Mutating a minibinder against Structural protein 5

The target is Structural protein 5, possibly a single domain of it, with this sequence: MKLKKQIELLNNMLKTHDEKVDEHFPTDEKQVPAYAKAQYMDLFGILQDVAEAFETVSPFSKASKKALVIFVTNINEHSEMVDEIMEDTDYENWTKEQDEHYTGVFYYDLHKTVEETIEEMKEV

Its site is a mostly helical surface with adjoining loops, mixing hydrophobic, polar and charged side chains. The binder, 63 residues long, meets it with two helices and starts as: MTQEELTKEPKEILKKLKKYIKAMKEVMENGSSKKAEKKVDKAMKELREFSIKSYEELLKEEQ

Here is the predicted structure of the unmutated complex.
């Protein structure tokens, strides 16, 4: 597996994130949308760490470049989904509940995007 | 071809990704504004355009 070290770093970062999410998960279900919105920001910290890991582990190799392109392509697909939903739902006029709901959906989609990136990196 | 030329594309991808990440974090931390949203839109457009080119080059190399 050409990207074993990059895959391990990303899996460990995501696992650590998921453990913290579970540990601090709100007991009041009304707080879940706001919590998911907050976790969306935390996932961007993971994305930053992944980008830096690509430079550190195997910078600028053909395999590392391919993995980075896969990662960025998947992030672009996430971003396009976010833009489409924001435009379709008139995001400038979102209520607080809509903001928390849609941003929570974005969180779960970004989390899935990271998982899919890991699976694709295994195929490199 | 020099090492600098070979590493230019990965460095540009990482730069644009970091810019997008920073712009999104700013919106989520400080709230939405027209200026902040323009930064996100610009960063996302640049990342998308560059990654499409990079993906097309990757496909050509595999043929």
């Amino acid at each position: 597996m050409k990207l074993k070290k990059q895959i391990e770093l990303l899996n460990n970062m995501l696992k650590t994130h998921d453990e913290k999410v579970d540990e601090h998960f709100p007991t009041d279900e009304k707080q879940v949308p706001a919590y998911a919105k907050a976790q969306y920001m935390d996932l961007f910290g993971i994305l930053q760490d992944v980008a830096e890991a690509f430079e550190t582990v195997s910078p600028f190799s053909k395999a590392s470049k391919k993995a980075l392109v896969i990662f960025v392509t998947n992030i672009n697909e996430h971003s396009e989904m976010v833009d489409e939903i924001m435009e379709d739902t008139d995001y400038e006029n979102w209520t607080k509940e809509q903001d928390e709901h849609y941003t929570g959906v974005f969180y779960y989609d970004l989390h899935k995007t990271v998982e899919e990136t890991i699976e694709e990196m295994k195929e490199v | 071809m020099t090492q600098e030329e070979l590493t230019k594309e990965p460095k540009e991808i990482l730069k644009k990704l970091k810019k997008y990440i920073k712009a999104m974090k700013e919106v989520m931390e400080n709230g939405s504004s027209k200026k902040a949203e323009k930064k996100v839109d610009k960063a996302m457009k640049e990342l998308r355009e560059f990654s499409i080119k990079s993906y097309e080059e990757l496909l050509k190399e595999e043929q």

Every verdict on binding here comes from a prediction, and the structures too are computed rather than measured. Each trial mutates the current lead, meaning the best design so far, and only improvements carry forward.

Trial 1. Could isoleucine 21 to tryptophan, lysine 25 to tyrosine, methionine 44 to histidine and arginine 48 to histidine give the binder a tighter hold? Binder Ile21 rests on target Phe44, Leu47 and Gln48, and Lys25 grazes target Met41 and Phe44. Binder Met44 meets target Ser79 and Asp83, and Arg48 meets target Asn76 and Glu80.

Prediction: No, a looser hold. No reliable pose emerges, so the loss cannot be traced to any one mutation.

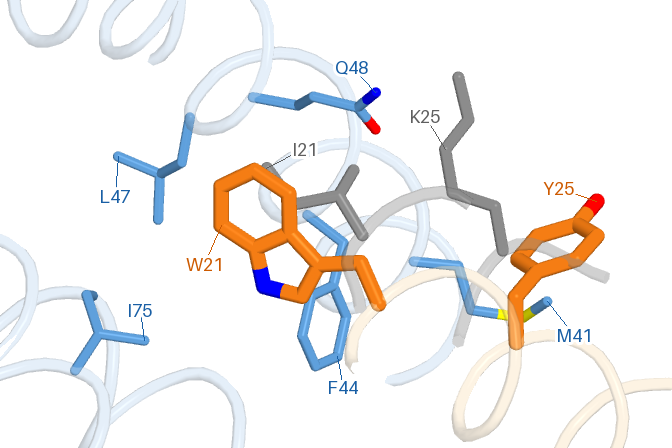
Isoleucine 21 to tryptophan and lysine 25 to tyrosine, with old side chains gray, new ones orange, and target residues including Phe44 and Gln48 blue. Each close-up shows one of several predicted models, with close polar atoms joined by dashes; the text counts only contacts that most of the models share.

Trial 2. Do glutamate 9 to aspartate, tyrosine 20 to methionine, lysine 25 to leucine and leucine 47 to lysine damage the interface? Binder Glu9 pairs with target Lys65, Tyr20 contacts target Phe44, Ile75 and Ser79, Lys25 grazes target Met41 and Phe44, and Leu47 touches target Val72.

Prediction: Yes, binding likely suffers greatly. The binder cannot be placed with confidence, leaving the cause open.

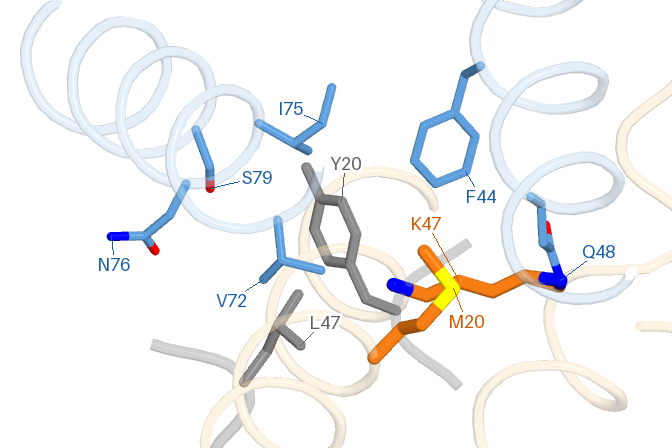
Tyrosine 20 to methionine and leucine 47 to lysine, with target Phe44, Val72 and Ile75.

Trial 3. Does methionine 28 to leucine hurt binding? Binder Met28 lies against target Tyr40, Met41 and Phe44.

Prediction: No, it helps, and Leu28 joins the current lead. It keeps the same partners, so its shorter, less flexible side chain may simply fit this hydrophobic patch better.

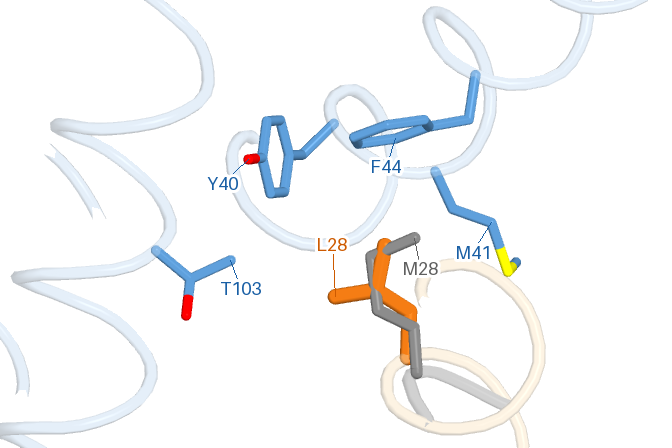
Methionine 28 to leucine, with target Tyr40, Met41 and Phe44.

Trial 4. Does serine 54 to aspartate improve recognition of the target? Binder Ser54 only brushes target Val69.

Prediction: No, recognition worsens sharply. There is no dependable pose to inspect, though a charge beside hydrophobic valine is plausibly costly.

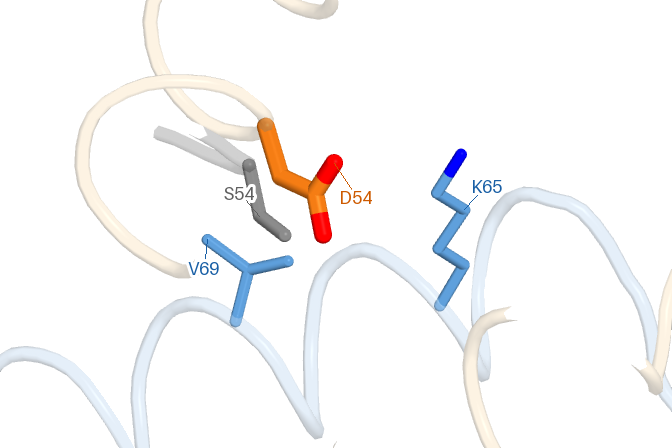
Serine 54 to aspartate, with target Lys65 and Val69.

Trial 5. With isoleucine 13 to aspartate, would the binder hold on more firmly? Binder Ile13 sits against target Leu68 and Val72.

Prediction: No, far less firmly. The pose is uncertain, but aspartate would probably have to shed water against side chains that offer its charge no partner.

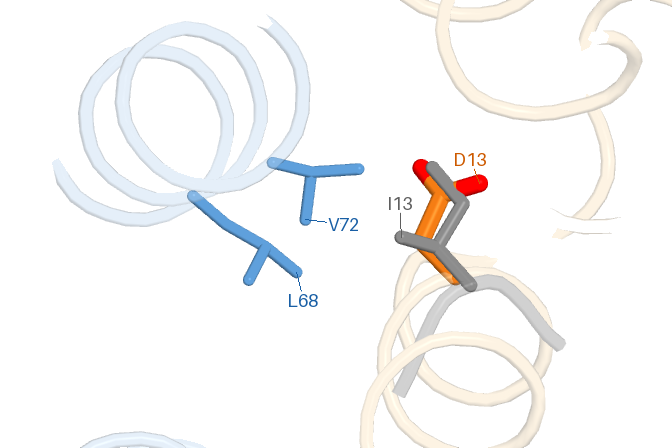
Isoleucine 13 to aspartate, with target Leu68 and Val72.

Trial 6. Would leucine 28 to phenylalanine hurt how the binder sticks? Binder Leu28 covers target Tyr40, Met41 and Phe44.

Prediction: Yes, it is expected to hurt badly. The ring keeps target Tyr40 and Met41 but leaves Phe44 for Thr103 and Phe106. Shape apparently matters here as well as hydrophobicity.

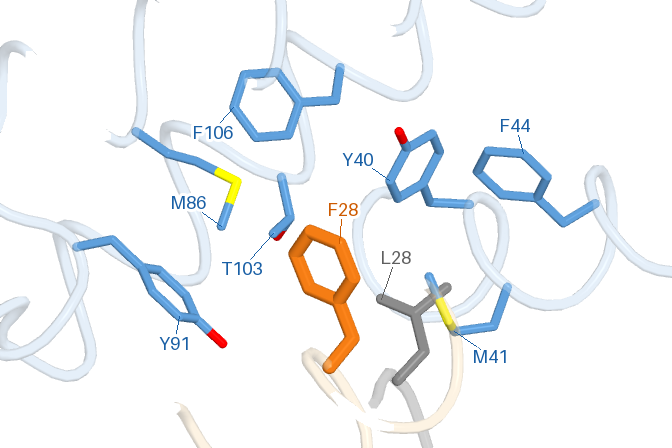
Leucine 28 to phenylalanine, with target Tyr40, Phe44, Thr103 and Phe106.

Trial 7. Could lysine 34 to tyrosine tighten the hold? Binder Lys34, on the second helix, just reaches target Glu92.

Prediction: No, the hold loosens. Tyrosine finds no stable partner, and removing the positive charge may forfeit some attraction to the glutamate.

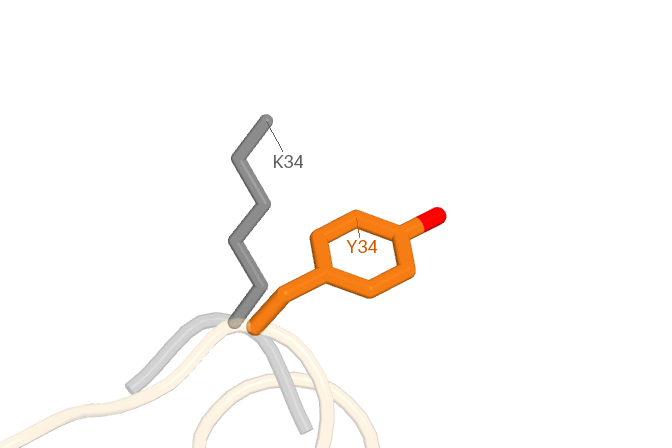
Lysine 34 to tyrosine, with the old binder laid onto the new pose and no target residue near enough to draw.

Trial 8. Can you tell whether tyrosine 20 to methionine, on its own, damages the interface? Binder Tyr20 leans on target Phe44 and Ile75.

Prediction: Yes, binding likely suffers severely. Methionine leaves both and touches target Ser79 instead, suggesting that the broad ring spans a surface that a slender chain cannot.

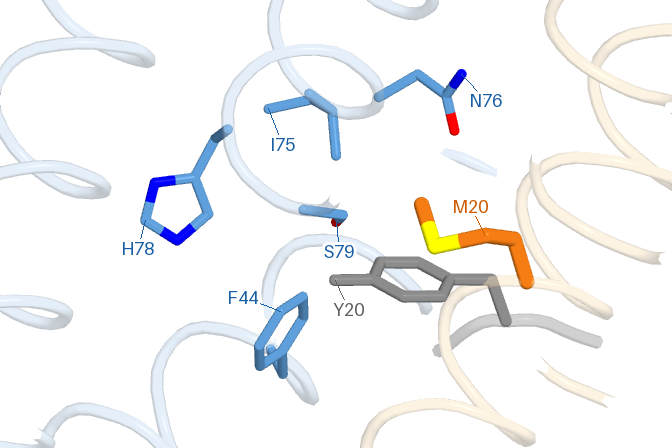
Tyrosine 20 to methionine, with target Phe44, Ile75 and Ser79.

Trial 9. Does proline 10 to glycine hurt binding? Binder Pro10, in the first helix, presses on target Phe60 and Lys65.

Prediction: No, it helps greatly, and Gly10 enters the current lead. Glycine only skims target Phe60 and Leu68, so its own contacts do not explain the gain. Removing the rigid ring may let the helix settle better.

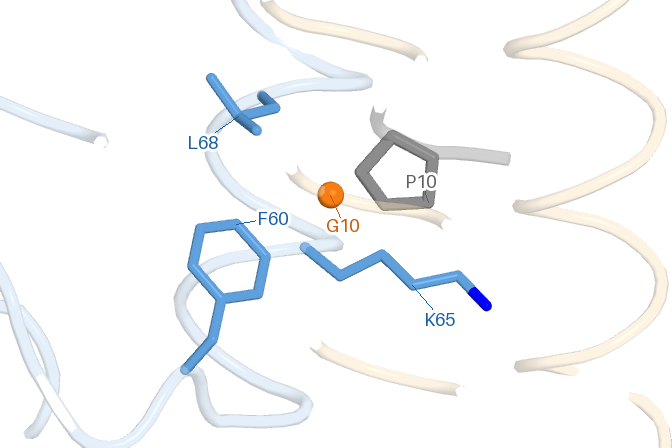
Proline 10 to glycine, with target Phe60, Lys65 and Leu68.

Trial 10. Does methionine 44 to tyrosine confer better recognition? Binder Met44 now rests on target Ile75 and Asn76.

Prediction: No, recognition worsens. Tyrosine meets target Asn76 and Ser79 and hydrogen-bonds to Glu80, which perhaps fails to repay the lost hydrophobic contact with Ile75.

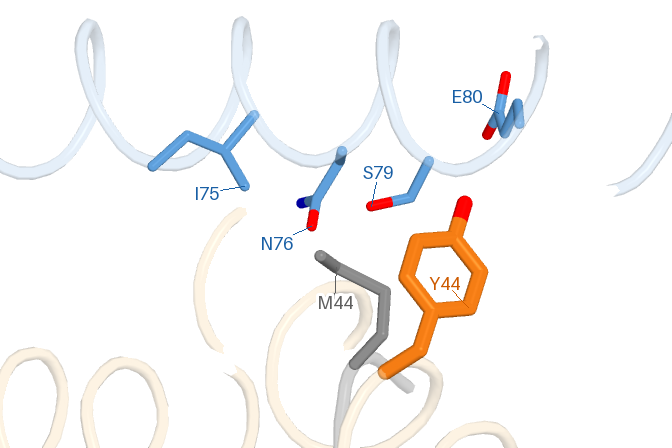
Methionine 44 to tyrosine, with target Ile75, Asn76, Ser79 and Glu80.

Trial 11. Given threonine 7 to aspartate, glutamate 9 to threonine, isoleucine 13 to leucine and methionine 44 to tyrosine, would the binder hold more firmly? Binder Thr7 grazes target Phe60, Glu9 forms a salt bridge with target Lys65, Ile13 touches target Leu68, and Met44 meets target Ile75 and Asn76.

Prediction: Yes, more firmly, and all four carry forward. Binder Asp7 touches Pro59 in a target loop and hydrogen-bonds to that loop's Ser58 and Phe60 backbone. Binder Thr9 hydrogen-bonds to target Lys65, Leu13 spans target Leu68, Val69 and Val72, and Tyr44 hydrogen-bonds to target Glu80 and the Asn76 backbone. Since Tyr44 alone fares worse, the gain probably comes from the other mutations or the combination.

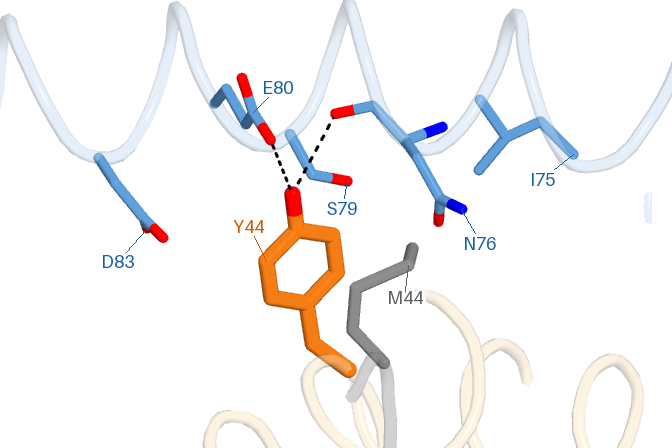
Methionine 44 to tyrosine, with target Asn76, Ser79, Glu80 and Asp83.

Trial 12. Would arginine 48 to lysine hurt how the binder sticks? Binder Arg48 forms a salt bridge with target Glu80.

Prediction: No, likely no real effect. Lysine preserves the bridge, so either positive side chain seems to serve. The current lead keeps arginine.

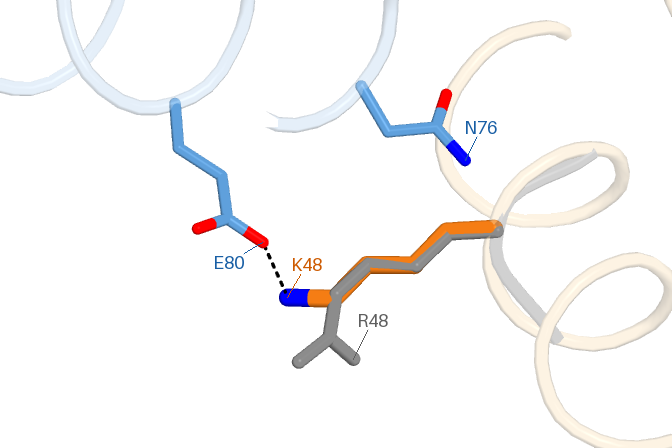
Arginine 48 to lysine, with target Asn76 and Glu80.

Trial 13. Could glycine 10 to aspartate give a tighter hold? Binder Gly10 lightly contacts target Phe60, Lys65 and Leu68.

Prediction: No, a much looser hold. Aspartate presses on target Phe60 and even forms a salt bridge with Lys65, but binder Asp7 loses its hydrogen bond to target Ser58. Like proline, it may take up too much room beside the loop.

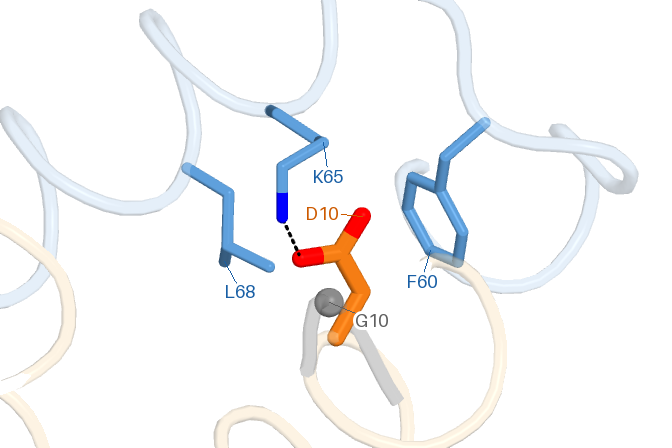
Glycine 10 to aspartate, with target Phe60, Lys65 and Leu68.

Trial 14. Does leucine 13 to alanine damage the interface? Binder Leu13 lies across target Leu68, Val69 and Val72.

Prediction: Yes, binding likely suffers heavily. Alanine reaches only target Leu68, presumably leaving the valines poorly covered.

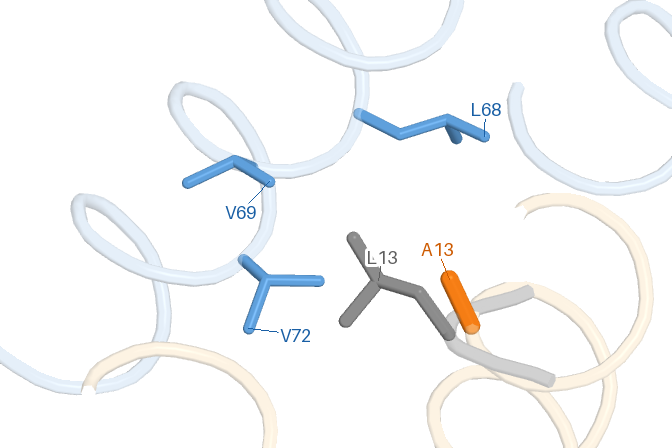
Leucine 13 to alanine, with target Leu68, Val69 and Val72.

Trial 15. Do leucine 6 to isoleucine, glycine 10 to alanine, methionine 24 to arginine and arginine 48 to lysine hurt binding? Binder Leu6 touches target Lys62, and Gly10 skims target Phe60, Lys65 and Leu68. Binder Met24 rests on target Phe44, and Arg48 pairs with target Glu80.

Prediction: No, binding is essentially unchanged, and the current lead stays. Binder Ile6 adds target Lys65, Ala10 sits against target Phe60 and Lys65, and Lys48 keeps the salt bridge. Binder Arg24 retains target Phe44 while pairing with Asp83. Alanine may be small enough to fit, although gains and losses could be cancelling.

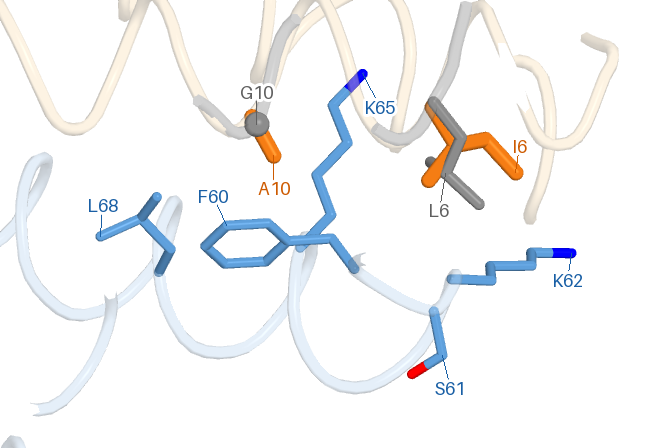
Leucine 6 to isoleucine and glycine 10 to alanine, with target Phe60, Lys62 and Lys65.

Trial 16. Does leucine 13 to glutamine improve recognition? Binder Leu13 contacts target Leu68, Val69 and Val72.

Prediction: No, recognition becomes far worse. Glutamine reaches the same residues, so length alone seems insufficient. Its polar amide probably suits this hydrophobic surface poorly.

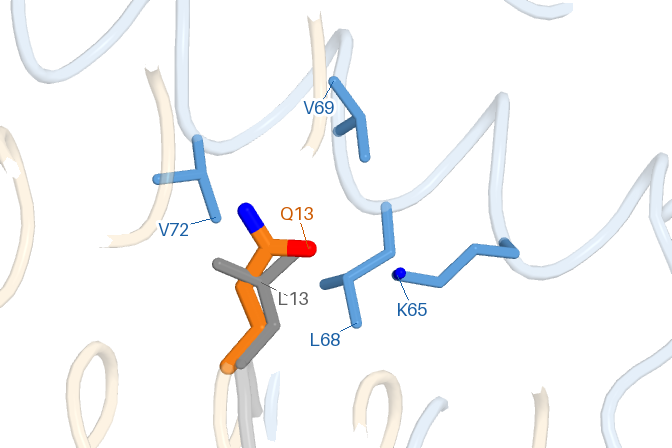
Leucine 13 to glutamine, with target Leu68, Val69 and Val72.

Trial 17. With isoleucine 21 to leucine, would the binder hold on more firmly? Binder Ile21 sits against target Leu47 and Gln48.

Prediction: No, about as firmly as before, so isoleucine stays. Leucine adds target Phe44, but binder Lys25 loses that contact and binder Tyr20 loses target Ile75, possibly an even trade.

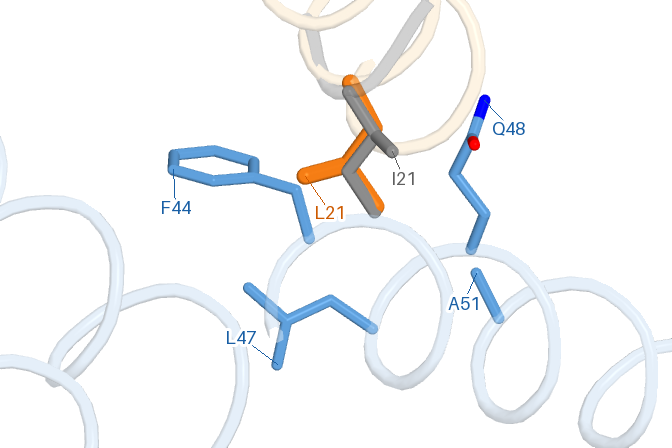
Isoleucine 21 to leucine, with target Phe44, Leu47 and Gln48.

Trial 18. Would lysine 25 to isoleucine, leucine 28 to lysine, glutamate 61 to valine and glutamate 62 to leucine hurt how the binder sticks? Binder Lys25 touches target Phe44 and hydrogen-bonds to Gln48, while binder Leu28 covers target Tyr40, Met41 and Phe44. Binder Glu61 grazes target Lys62, and Glu62 pairs with target Lys66.

Prediction: Yes, it is expected to hurt greatly. Binder Lys28 pairs with target Asp42 but leaves both aromatic rings. Binder Ile25 loses the hydrogen bond, Leu62 loses the salt bridge, and Val61 rests on target Lys62. Uncovering the aromatic patch may contribute, but the effects cannot be separated.

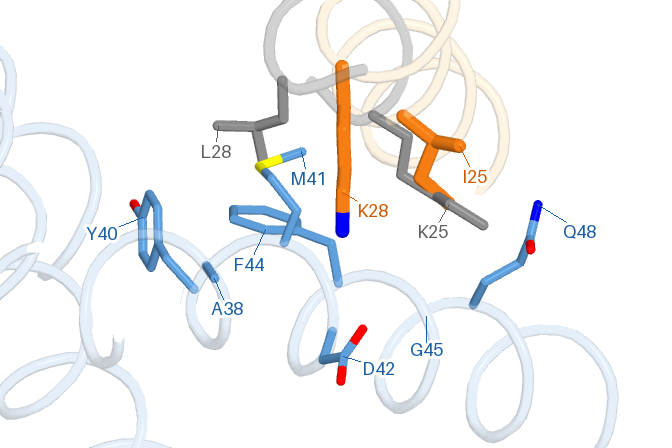
Lysine 25 to isoleucine and leucine 28 to lysine, with target Tyr40, Asp42, Phe44 and Gln48.

The best design overall comes from trial 11 and is predicted to bind far better than the start, with a confidently modelled interface. It carries Asp7, Thr9, Gly10, Leu13, Leu28 and Tyr44: MTQEELDKTGKELLKKLKKYIKAMKEVLENGSSKKAEKKVDKAYKELREFSIKSYEELLKEEQ

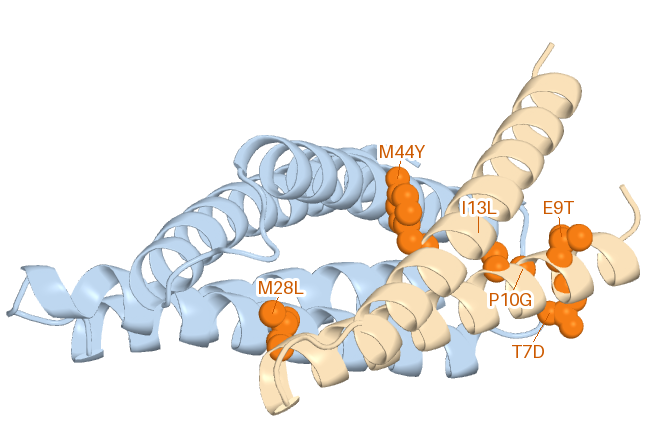
The whole final complex, with the target pale blue, the binder pale orange and side chains that differ from the start as orange spheres.

Against this target, the predictions favor a first helix with a well-fitted hydrophobic face. That means leucine or isoleucine at binder position 13 against target Leu68 and its neighboring valines, tyrosine at 20 against target Ile75, and leucine at 28 against target Tyr40, Met41 and Phe44. Binder position 21 accepts isoleucine or leucine, while position 10 favors glycine, with alanine tolerated in combination. Binder Leu14 and Leu17 also line this face but are untested.

Around that core, the predictions favor complementary polar groups, with lysine at binder position 34 near target Glu92 and arginine or lysine at 48 facing target Glu80. Binder Asp7, Thr9 and Tyr44 are supported only as a set with Leu13. The predictions disfavor a small or polar residue at binder position 13, proline or aspartate at 10, methionine at 20, phenylalanine at 28 and aspartate at 54. They also caution against giving up hydrophobic fit for a new hydrogen bond or salt bridge.